Nanobody against a gamma-butyrobetaine hydroxylase-like N-terminal domain: what each substitution did at the interface

The surface in question is a face built mostly from strands. One edge strand of the target offers its backbone for pairing, neighbouring strands add small nonpolar residues, a proline and an arginine, a helix contributes a tryptophan, and a loop closes one side. The target is a gamma-butyrobetaine hydroxylase-like N-terminal domain-containing protein from Pseudomonadota, and the binder is a nanobody (VHH). Both the structures and the binding effects described here were computed, not measured, so whether any of these designs really binds is unknown.

Target sequence: MPYPTDITLKKASRRLLISFDDGQTFDYSCEFLRVYSQSAEVTGHAPGQEKLQLDKQDVGIEAISPVGNYAIRLHFDDGHDSGLYTWERLYELGQNYQACWVDYLRRVMRAGHSHPDLTRLKKEAGK
Starting nanobody: QVQLQESGGGLVQAGGSLRLSCAASGNTSGINYMGWYRQAPGKEREFVAAINSRNLRAYADSVKGRFTISRDNAKNTVYLQMNSLKPEDTAVYYCASGEGEYWGQGTQVTVSS

Predicted complex (target, then binder):
């Protein structure tokens, strides 16, 4: 399991950079991390109770709190701070970033909502 | 109960350096990270840096390369070395621990042009 070696919070651009000891560096938007939070507010209390998070394009991270040596808690400026991000989870999200983002956008579309990136995705798919 | 005490603030000219200290006392056995935040007048408090017990360091990009966080476990103390200071670094600097449960009273840093 790779371990992080560096964390940088880019407040103005709303991004979080994490480098891992296997040489990988992942760049996450704050929105991405917010909509993929593993808190009960986002995932619900049981499998199949996941709650689609909408209108998070302008959410930033205002604080980072390390939890033991295995995770961080991200404090978002919309008041969401109950989600815990283990290094394993962050690595998985980083490796699967594009696939996760496309999946999120498709869930937004199926729920009848709009998103700026959804327009771009529709053009690429010819729809 | 944990108490945090900052020291090392002051007035310094742009381009200068300061070193802040944050000493933790009380029941520190459960403290696995310490961090620094700052708040300028009329602005929201912002994250500066944090360090965990494995010396993993996190920084805001506005200070990366100029500020260095470090720790001395024997003294339960965390330091913030601030180099190449700019007027926009003027703020009250707060030490925090315990996922934001514990906060110091703050130390003023004023950087003059």
């Amino acid at each position: 399991m790779p371990y992080p070696t560096d964390i940088t919070l880019k407040k103005a651009s709303r991004r979080l950079l994490i480098s891992f000891d296997d040489g990988q560096t992942f760049d996450y938007s704050c929105e991405f991390l917010r909509v993929y939070s593993q808190s009960a507010e986002v995932t619900g209390h049981a499998p199949g109770q996941e709650k689609l998070q909408l209108d998070k394009q302008d959410v930033g991270i205002e604080a980072i709190s390390p939890v033991g040596n295995y995770a961080i808690r991200l404090h978002f400026d919309d008041g969401h701070d109950s989600g815990l991000y283990t290094w394993e989870r962050l690595y998985e999200l980083g490796q699967n970033y594009q696939a996760c983002w496309v999946d999120y956008l498709r869930r937004v579309m199926r729920a009848g909502h709009s998103h700026p990136d959804l327009t771009r995705l529709k053009k690429e798919a010819g729809k | 109960q944990v108490q945090l005490q900052e020291s090392g603030g002051g007035l310094v000219q742009a381009g200068g350096s300061l070193r802040l200290s944050c000493a933790a006392s009380g029941n520190t056995s459960g403290i696995n990270y310490m961090g620094w935040y700052r708040q300028a007048p009329g602005k929201e408090r912002e994250f500066v840096a944090a360090i965990n017990s494995r010396n993993l360091r996190a920084y805001a990009d506005s200070v990366k390369g100029r500020f260095t966080i470090s720790r001395d476990n024997a003294k339960n103390t965390v330091y913030l070395q601030m180099n190449s200071l700019k007027p926009e670094d003027t703020a009250v600097y707060y030490c925090a621990s315990g996922e934001g449960e514990y906060w110091g009273q703050g130390t003023q840093v004023t950087v003059s042009s």

Numbering simply counts along each chain, so the nanobody numbers are not Kabat or IMGT numbers.

In the starting model, CDR2 did much of the work. Binder Arg57 and Tyr59 paired backbone to backbone with target Ile7, and Tyr59 also with Leu9. Binder Leu56 sat among target Pro4, Thr5, Ile7 and Trp87. From CDR1, binder Tyr33 lay against target Ser65 and Pro66, and from CDR3, binder Glu99 formed a salt bridge with target Arg73. In the framework, binder Glu46 and Lys64 made salt bridges with target Lys11 and Asp6. Each round below was built on the template, meaning the best design up to that point.

The first round combined p.Asn32Tyr in CDR1, p.Tyr59Phe in CDR2 and p.Glu99Lys in CDR3. The triple variant ranked far worse than the template, which was kept. Binder residue 32 still rested on target Gly68, and Phe59 kept the backbone pairing with target Ile7 and Leu9. The clear change was at 99, where Glu had been paired with target Arg73 and Lys now put a second positive charge beside it. That repulsion probably hurt, though the three substitutions were not separated.

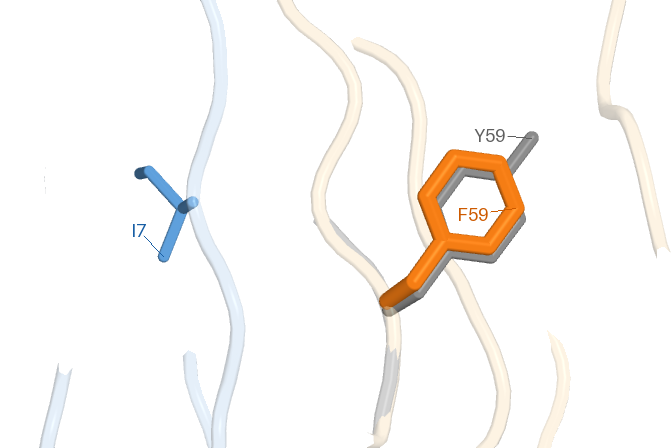
Close-up of p.Tyr59Phe near target Ile7, with the old side chain in gray, the new one in orange and the target in blue. Each close-up shows one of several predicted models, with close polar atoms joined by dashes; the text goes by what most predictions agree on, which may be fewer bonds.

Next came p.Asn32Asp, p.Arg54Ser and p.Glu99Asp together. Predicted binding was reduced, and the template stayed in place. Asp99 held the salt bridge with target Arg73 and added a hydrogen bond to target Ser65. Elsewhere the interface thinned: Arg54 had lain against target Tyr3 and Asn69, while Ser54 only grazed Asn69, and the hydrogen bond from binder Ser53 to Asn69 disappeared. A likely factor is that serine is too short to cover what arginine covered, but the blame cannot be assigned to one change.

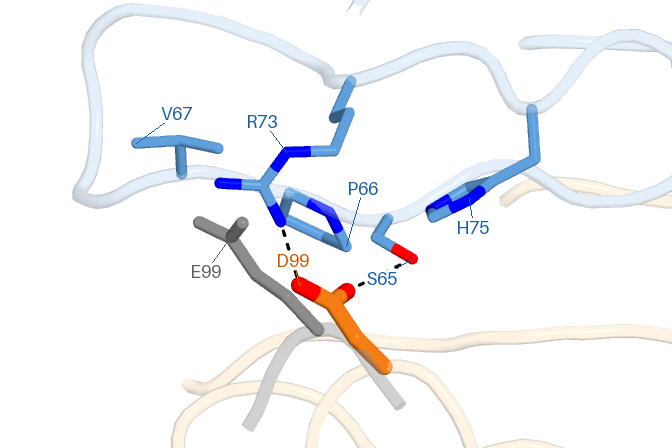
Close-up of p.Glu99Asp with target Ser65, Pro66, Val67, Arg73 and His75.

Another round tested p.Tyr33Arg, p.Ser53Arg and p.Ala58Ile. This set underperformed the template in silico by a wide margin and was dropped. In the template, Tyr33 covered target Ser65 and Pro66, Ser53 hydrogen-bonded to target Asn69, and the small Ala58 sat against target Ile7. The variant was not placed reliably on the target, so its new contacts can't be read. Two long charged side chains and a bulkier residue at 58 may simply have suited these spots poorly.

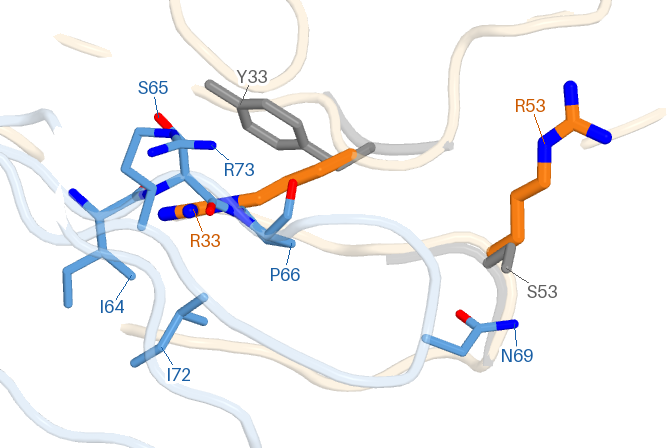
Close-up of p.Tyr33Arg and p.Ser53Arg, laid onto the earlier design's pose, near target Ile64, Ser65, Pro66, Asn69, Ile72 and Arg73.

All three substitutions in the following round were in CDR2: p.Arg54Ser, p.Leu56Gln and p.Ala58Tyr. Together they were predicted to destabilize the complex strongly, so the template did not change. Leu56 had filled a largely nonpolar site formed by target Pro4, Thr5, Ile7 and Trp87, and Ala58 had touched Ile7. Again the model gave no dependable placement. Polar glutamine in a greasy site and a large ring in place of alanine are both plausible causes, and this round can't tell them apart.

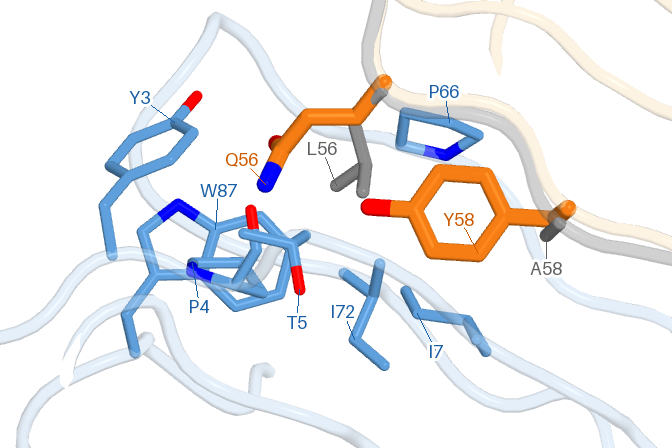
Close-up of p.Leu56Gln and p.Ala58Tyr, laid onto the earlier design's pose, near target Tyr3, Pro4, Thr5, Ile7, Pro66, Ile72 and Trp87.

A single CDR3 change, p.Gly100Leu, was tried next. It was predicted to improve binding, and it became the new template. Gly100 had made no steady contact with the target, whereas Leu100 lay against target His75. The side chain of binder Tyr37 also gained a hydrogen bond to the backbone of target Ile64, while Asn32 lost its touch on Gly68. The likely benefit is added nonpolar surface where glycine had offered no side chain.

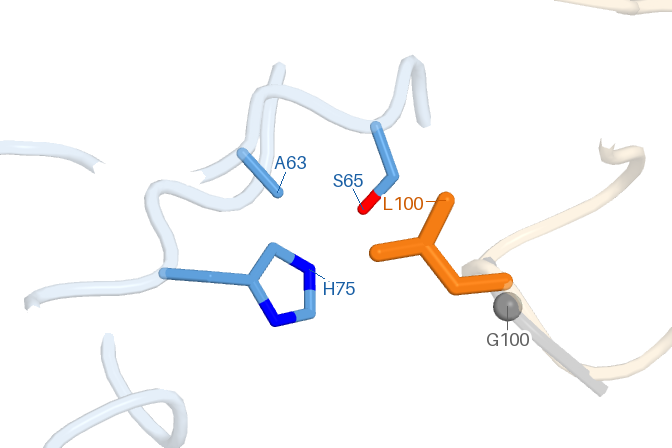
Close-up of p.Gly100Leu with target Ala63, Ser65 and His75.

With Leu100 in place, p.Glu99Trp was tested alone. Predicted binding was unchanged, and the template was retained. The salt bridge between Glu99 and target Arg73 was gone, as were the contacts with Ser65 and Val67, but Trp99 lay against Arg73 instead. The broad aromatic surface may have made up for the lost charge pairing.

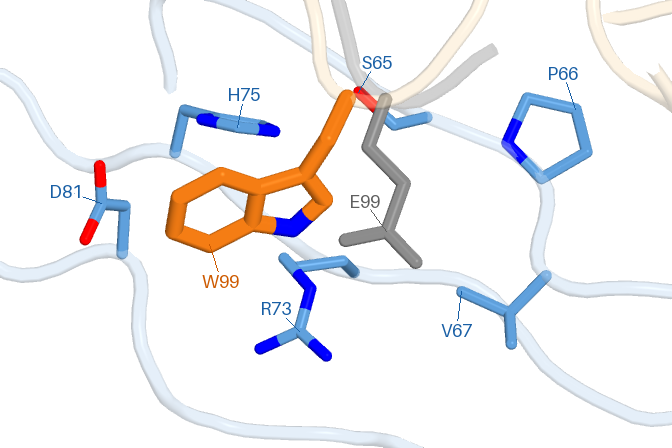
Close-up of p.Glu99Trp with target Ser65, Pro66, Val67, Arg73, His75 and Asp81.

The round after that joined p.Asn52Arg, p.Tyr59Phe and p.Gly98Glu. The combination ranked far worse, and nothing from it was carried forward. Asn52 had hydrogen-bonded to target Tyr3 and rested on target Pro66, Tyr59 had supplied backbone pairing, and Gly98 had no steady contact. The variant had no trustworthy placement, so its contacts don't explain the drop. A long charged side chain at 52 beside a proline is one possible problem among the three.

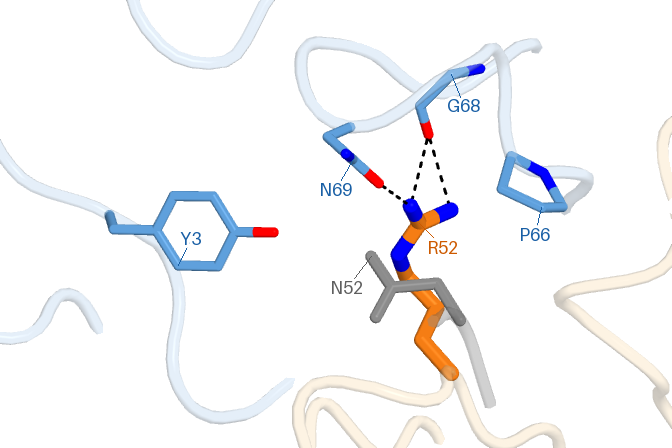
Close-up of p.Asn52Arg with target Tyr3, Pro66, Gly68 and Asn69.

Position 52 was then probed on its own with p.Asn52Ser. This ranked level with the template, which stayed as it was. Ser52 kept the contact with target Pro66 but lost the hydrogen bond to target Tyr3. That bond therefore seems to have contributed little to the prediction.

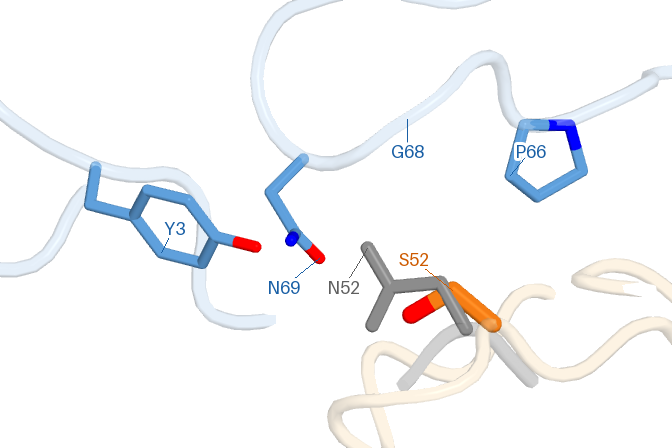
Close-up of p.Asn52Ser with target Tyr3, Pro66, Gly68 and Asn69.

Another single substitution, p.Tyr59Asn, left predicted binding about where it was, so the template was again kept. Asn59 preserved both backbone pairings, with target Ile7 and Leu9. Since the backbone makes these bonds, the identity of the side chain appears to matter little here.

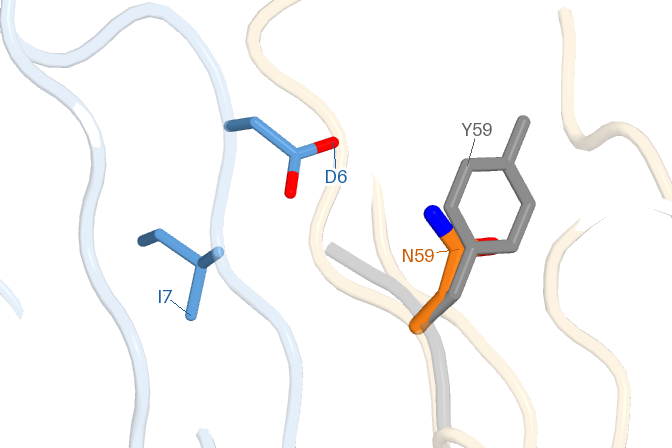
Close-up of p.Tyr59Asn with target Asp6 and Ile7.

Three changes came together in the next round: p.Asn52Phe, p.Leu56Met and p.Glu99Asp. The trio outperformed the template in silico and replaced it. Phe52 covered target Pro66 and reached Ile72, giving up the hydrogen bond to Tyr3. Met56 kept all four of Leu56's neighbours, and Asp99 kept the salt bridge with target Arg73 while gaining a hydrogen bond to Ser65. Two contacts were lost, binder Phe47 with Ile64 and Arg54 with Asn69. The larger nonpolar surface at 52 is a reasonable explanation, but the gain belongs to the set.

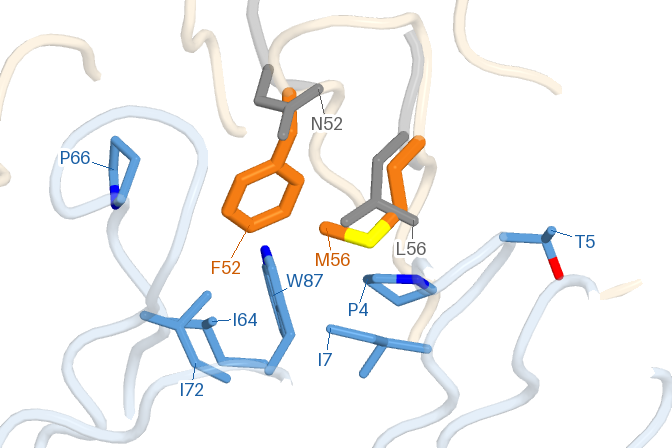
Close-up of p.Leu56Met and p.Asn52Phe with target Pro4, Thr5, Ile7, Ile64, Pro66, Ile72 and Trp87.

On this new template, p.Ser53Ile, p.Ala58Ile and p.Asp99Arg were introduced together. They were predicted to impair binding severely, and the template stood. Ile53 still touched target Asn69 but without the hydrogen bond, and Ile58 reached both Ile7 and Ile64. Arg99, however, replaced a salt bridge with a like-charge clash against target Arg73. That repulsion is the plainest suspect, though it was not tested alone.

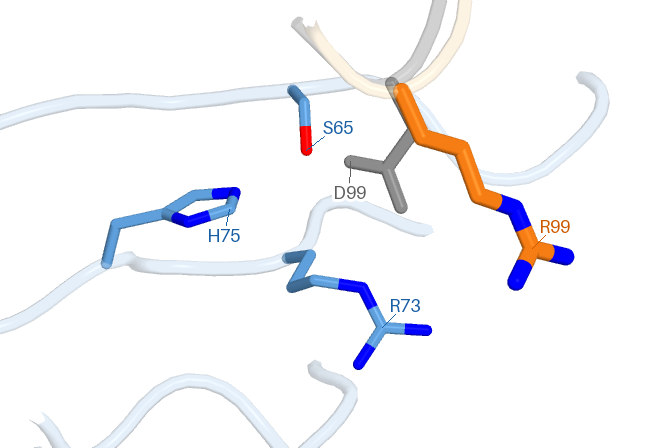
Close-up of p.Asp99Arg with target Ser65, Arg73 and His75.

The next round isolated p.Ala58Tyr. On its own it ranked far worse than the template and was not adopted. Ala58 had sat snugly against target Ile7, and with Tyr58 the model no longer placed the binder with confidence. The likely reason is size: a large ring has to fit where a methyl group had been.

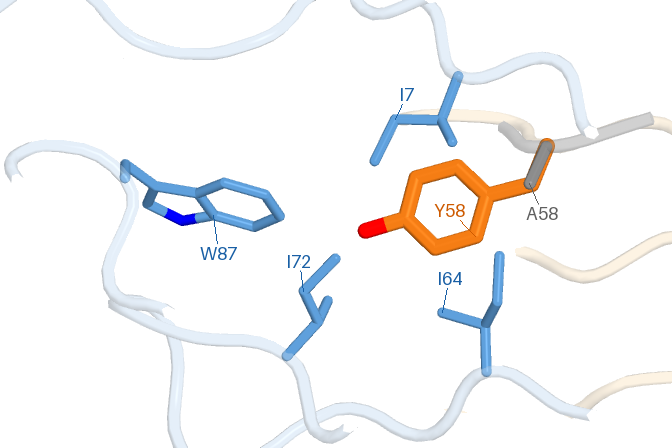
Close-up of p.Ala58Tyr with target Ile7, Ile64, Ile72 and Trp87.

For p.Ser53Phe, also tested singly, predicted binding held steady and the template was kept. The hydrogen bond from Ser53 to target Asn69 was lost, but Phe53 lay against Asn69 and its backbone hydrogen-bonded to target Tyr3. The new contacts probably balanced the old one.

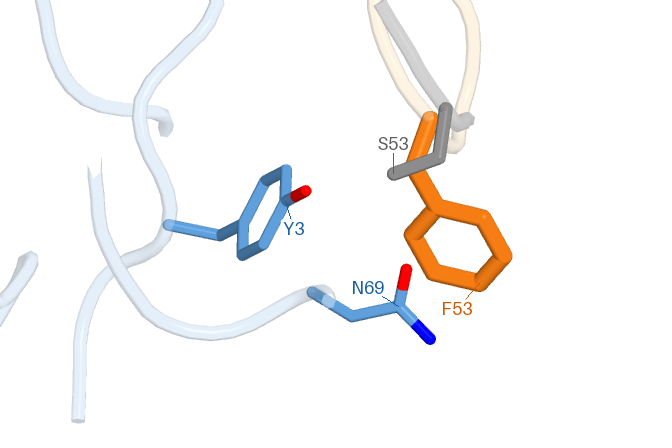
Close-up of p.Ser53Phe with target Tyr3 and Asn69.

One round then changed all three loops with p.Tyr33Ile, p.Arg57Ile and p.Gly98Lys. The result ranked worse, and the template remained. Tyr33 had covered target Ser65 and Pro66 and hydrogen-bonded to the backbone of Ile64, while Ile33 had no steady contact. Ile57 lost the backbone pairing with target Ile7, and residue 98 stayed marginal. Some neighbours, including binder Met34 and Phe47, picked up new contacts without rescuing the score. Isoleucine cannot make tyrosine's side-chain hydrogen bond, which may be part of the cost.

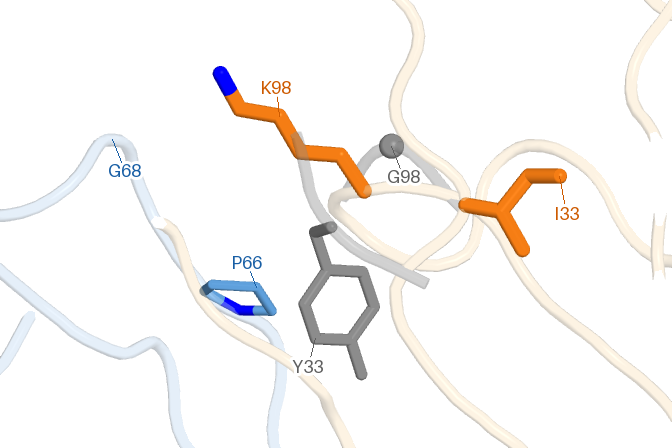
Close-up of p.Tyr33Ile and p.Gly98Lys, with the old binder laid onto the new pose, near target Pro66 and Gly68.

The set p.Tyr59Val, p.Asp99Asn and p.Leu100Phe produced no meaningful change in predicted binding, and the template was not replaced. Val59 kept its backbone pairing. Asn99 lost both the salt bridge with target Arg73 and the hydrogen bond to Ser65, while Phe100 touched Ala63 as well as Ser65 and His75. The wider ring at 100 may have offset the loss at 99.

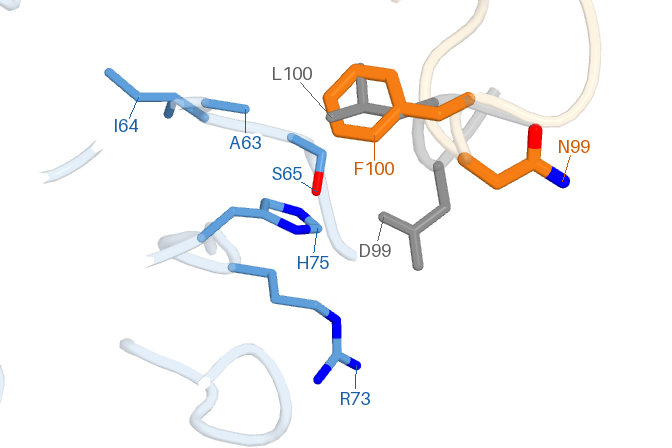
Close-up of p.Leu100Phe and p.Asp99Asn with target Ala63, Ile64, Ser65, Arg73 and His75.

Then p.Phe52Trp was tried alone. It was predicted to destabilize the complex, so Phe52 stayed. Trp52 kept target Pro66 and Ile72 and even added Ile64, so the contacts don't explain the drop. Its extra bulk may have carried a cost that they don't show.

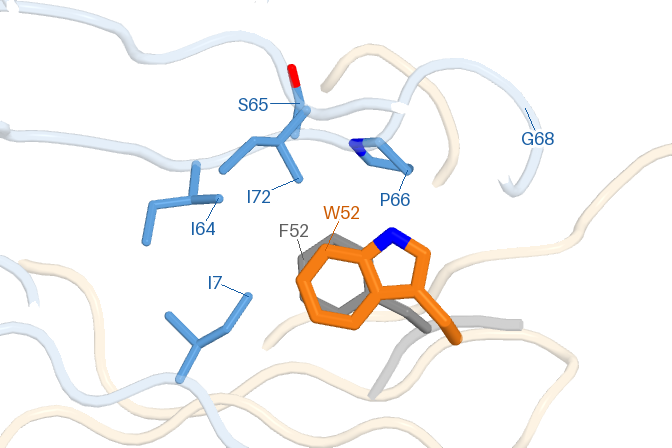
Close-up of p.Phe52Trp with target Ile7, Ile64, Ser65, Pro66, Gly68 and Ile72.

The best design overall was therefore the template carrying p.Asn52Phe, p.Leu56Met, p.Glu99Asp and p.Gly100Leu, which ranked far better than the starting nanobody.

Best design: QVQLQESGGGLVQAGGSLRLSCAASGNTSGINYMGWYRQAPGKEREFVAAIFSRNMRAYADSVKGRFTISRDNAKNTVYLQMNSLKPEDTAVYYCASGDLEYWGQGTQVTVSS

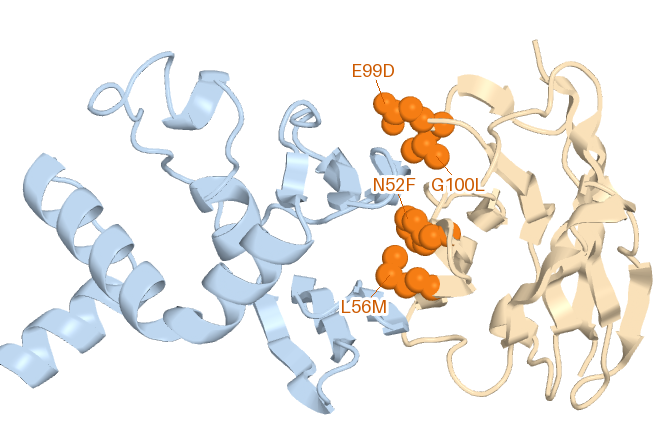
The whole complex of the best design, target in pale blue and binder in pale orange, with the side chains that differ from the start shown as orange spheres.

What do the predictions favor for this target? Along its edge strand, they favor a CDR2 that pairs through its backbone at binder positions 57 and 59 with target Ile7 and Leu9. The side chain at 59 looks flexible, since Asn alone, and Val within a set, cost nothing. Position 58 should stay small: Tyr alone was strongly unfavorable, and Ile appeared only in sets that did badly. Position 56 suits a nonpolar side chain, Leu or Met, among target Pro4, Thr5, Ile7 and Trp87, and Gln is doubtful there.

At 52, Phe over target Pro66 and Ile72 looks best, although its gain came in a set. Ser did as well as Asn, Trp was too much, and Arg is suspect. Position 53 tolerates Ser or Phe beside target Asn69. Tyr33 is worth keeping, as both sets that replaced it ranked lower. At 100, a nonpolar side chain near target His75 is favored, with Leu the best supported.

Near target Arg73, position 99 suits Asp or Glu, but the salt bridge does not look essential, because Trp alone matched Glu. The thing to avoid there is a positive charge: Lys and Arg each appeared in sets that ranked far worse, though neither was tested by itself.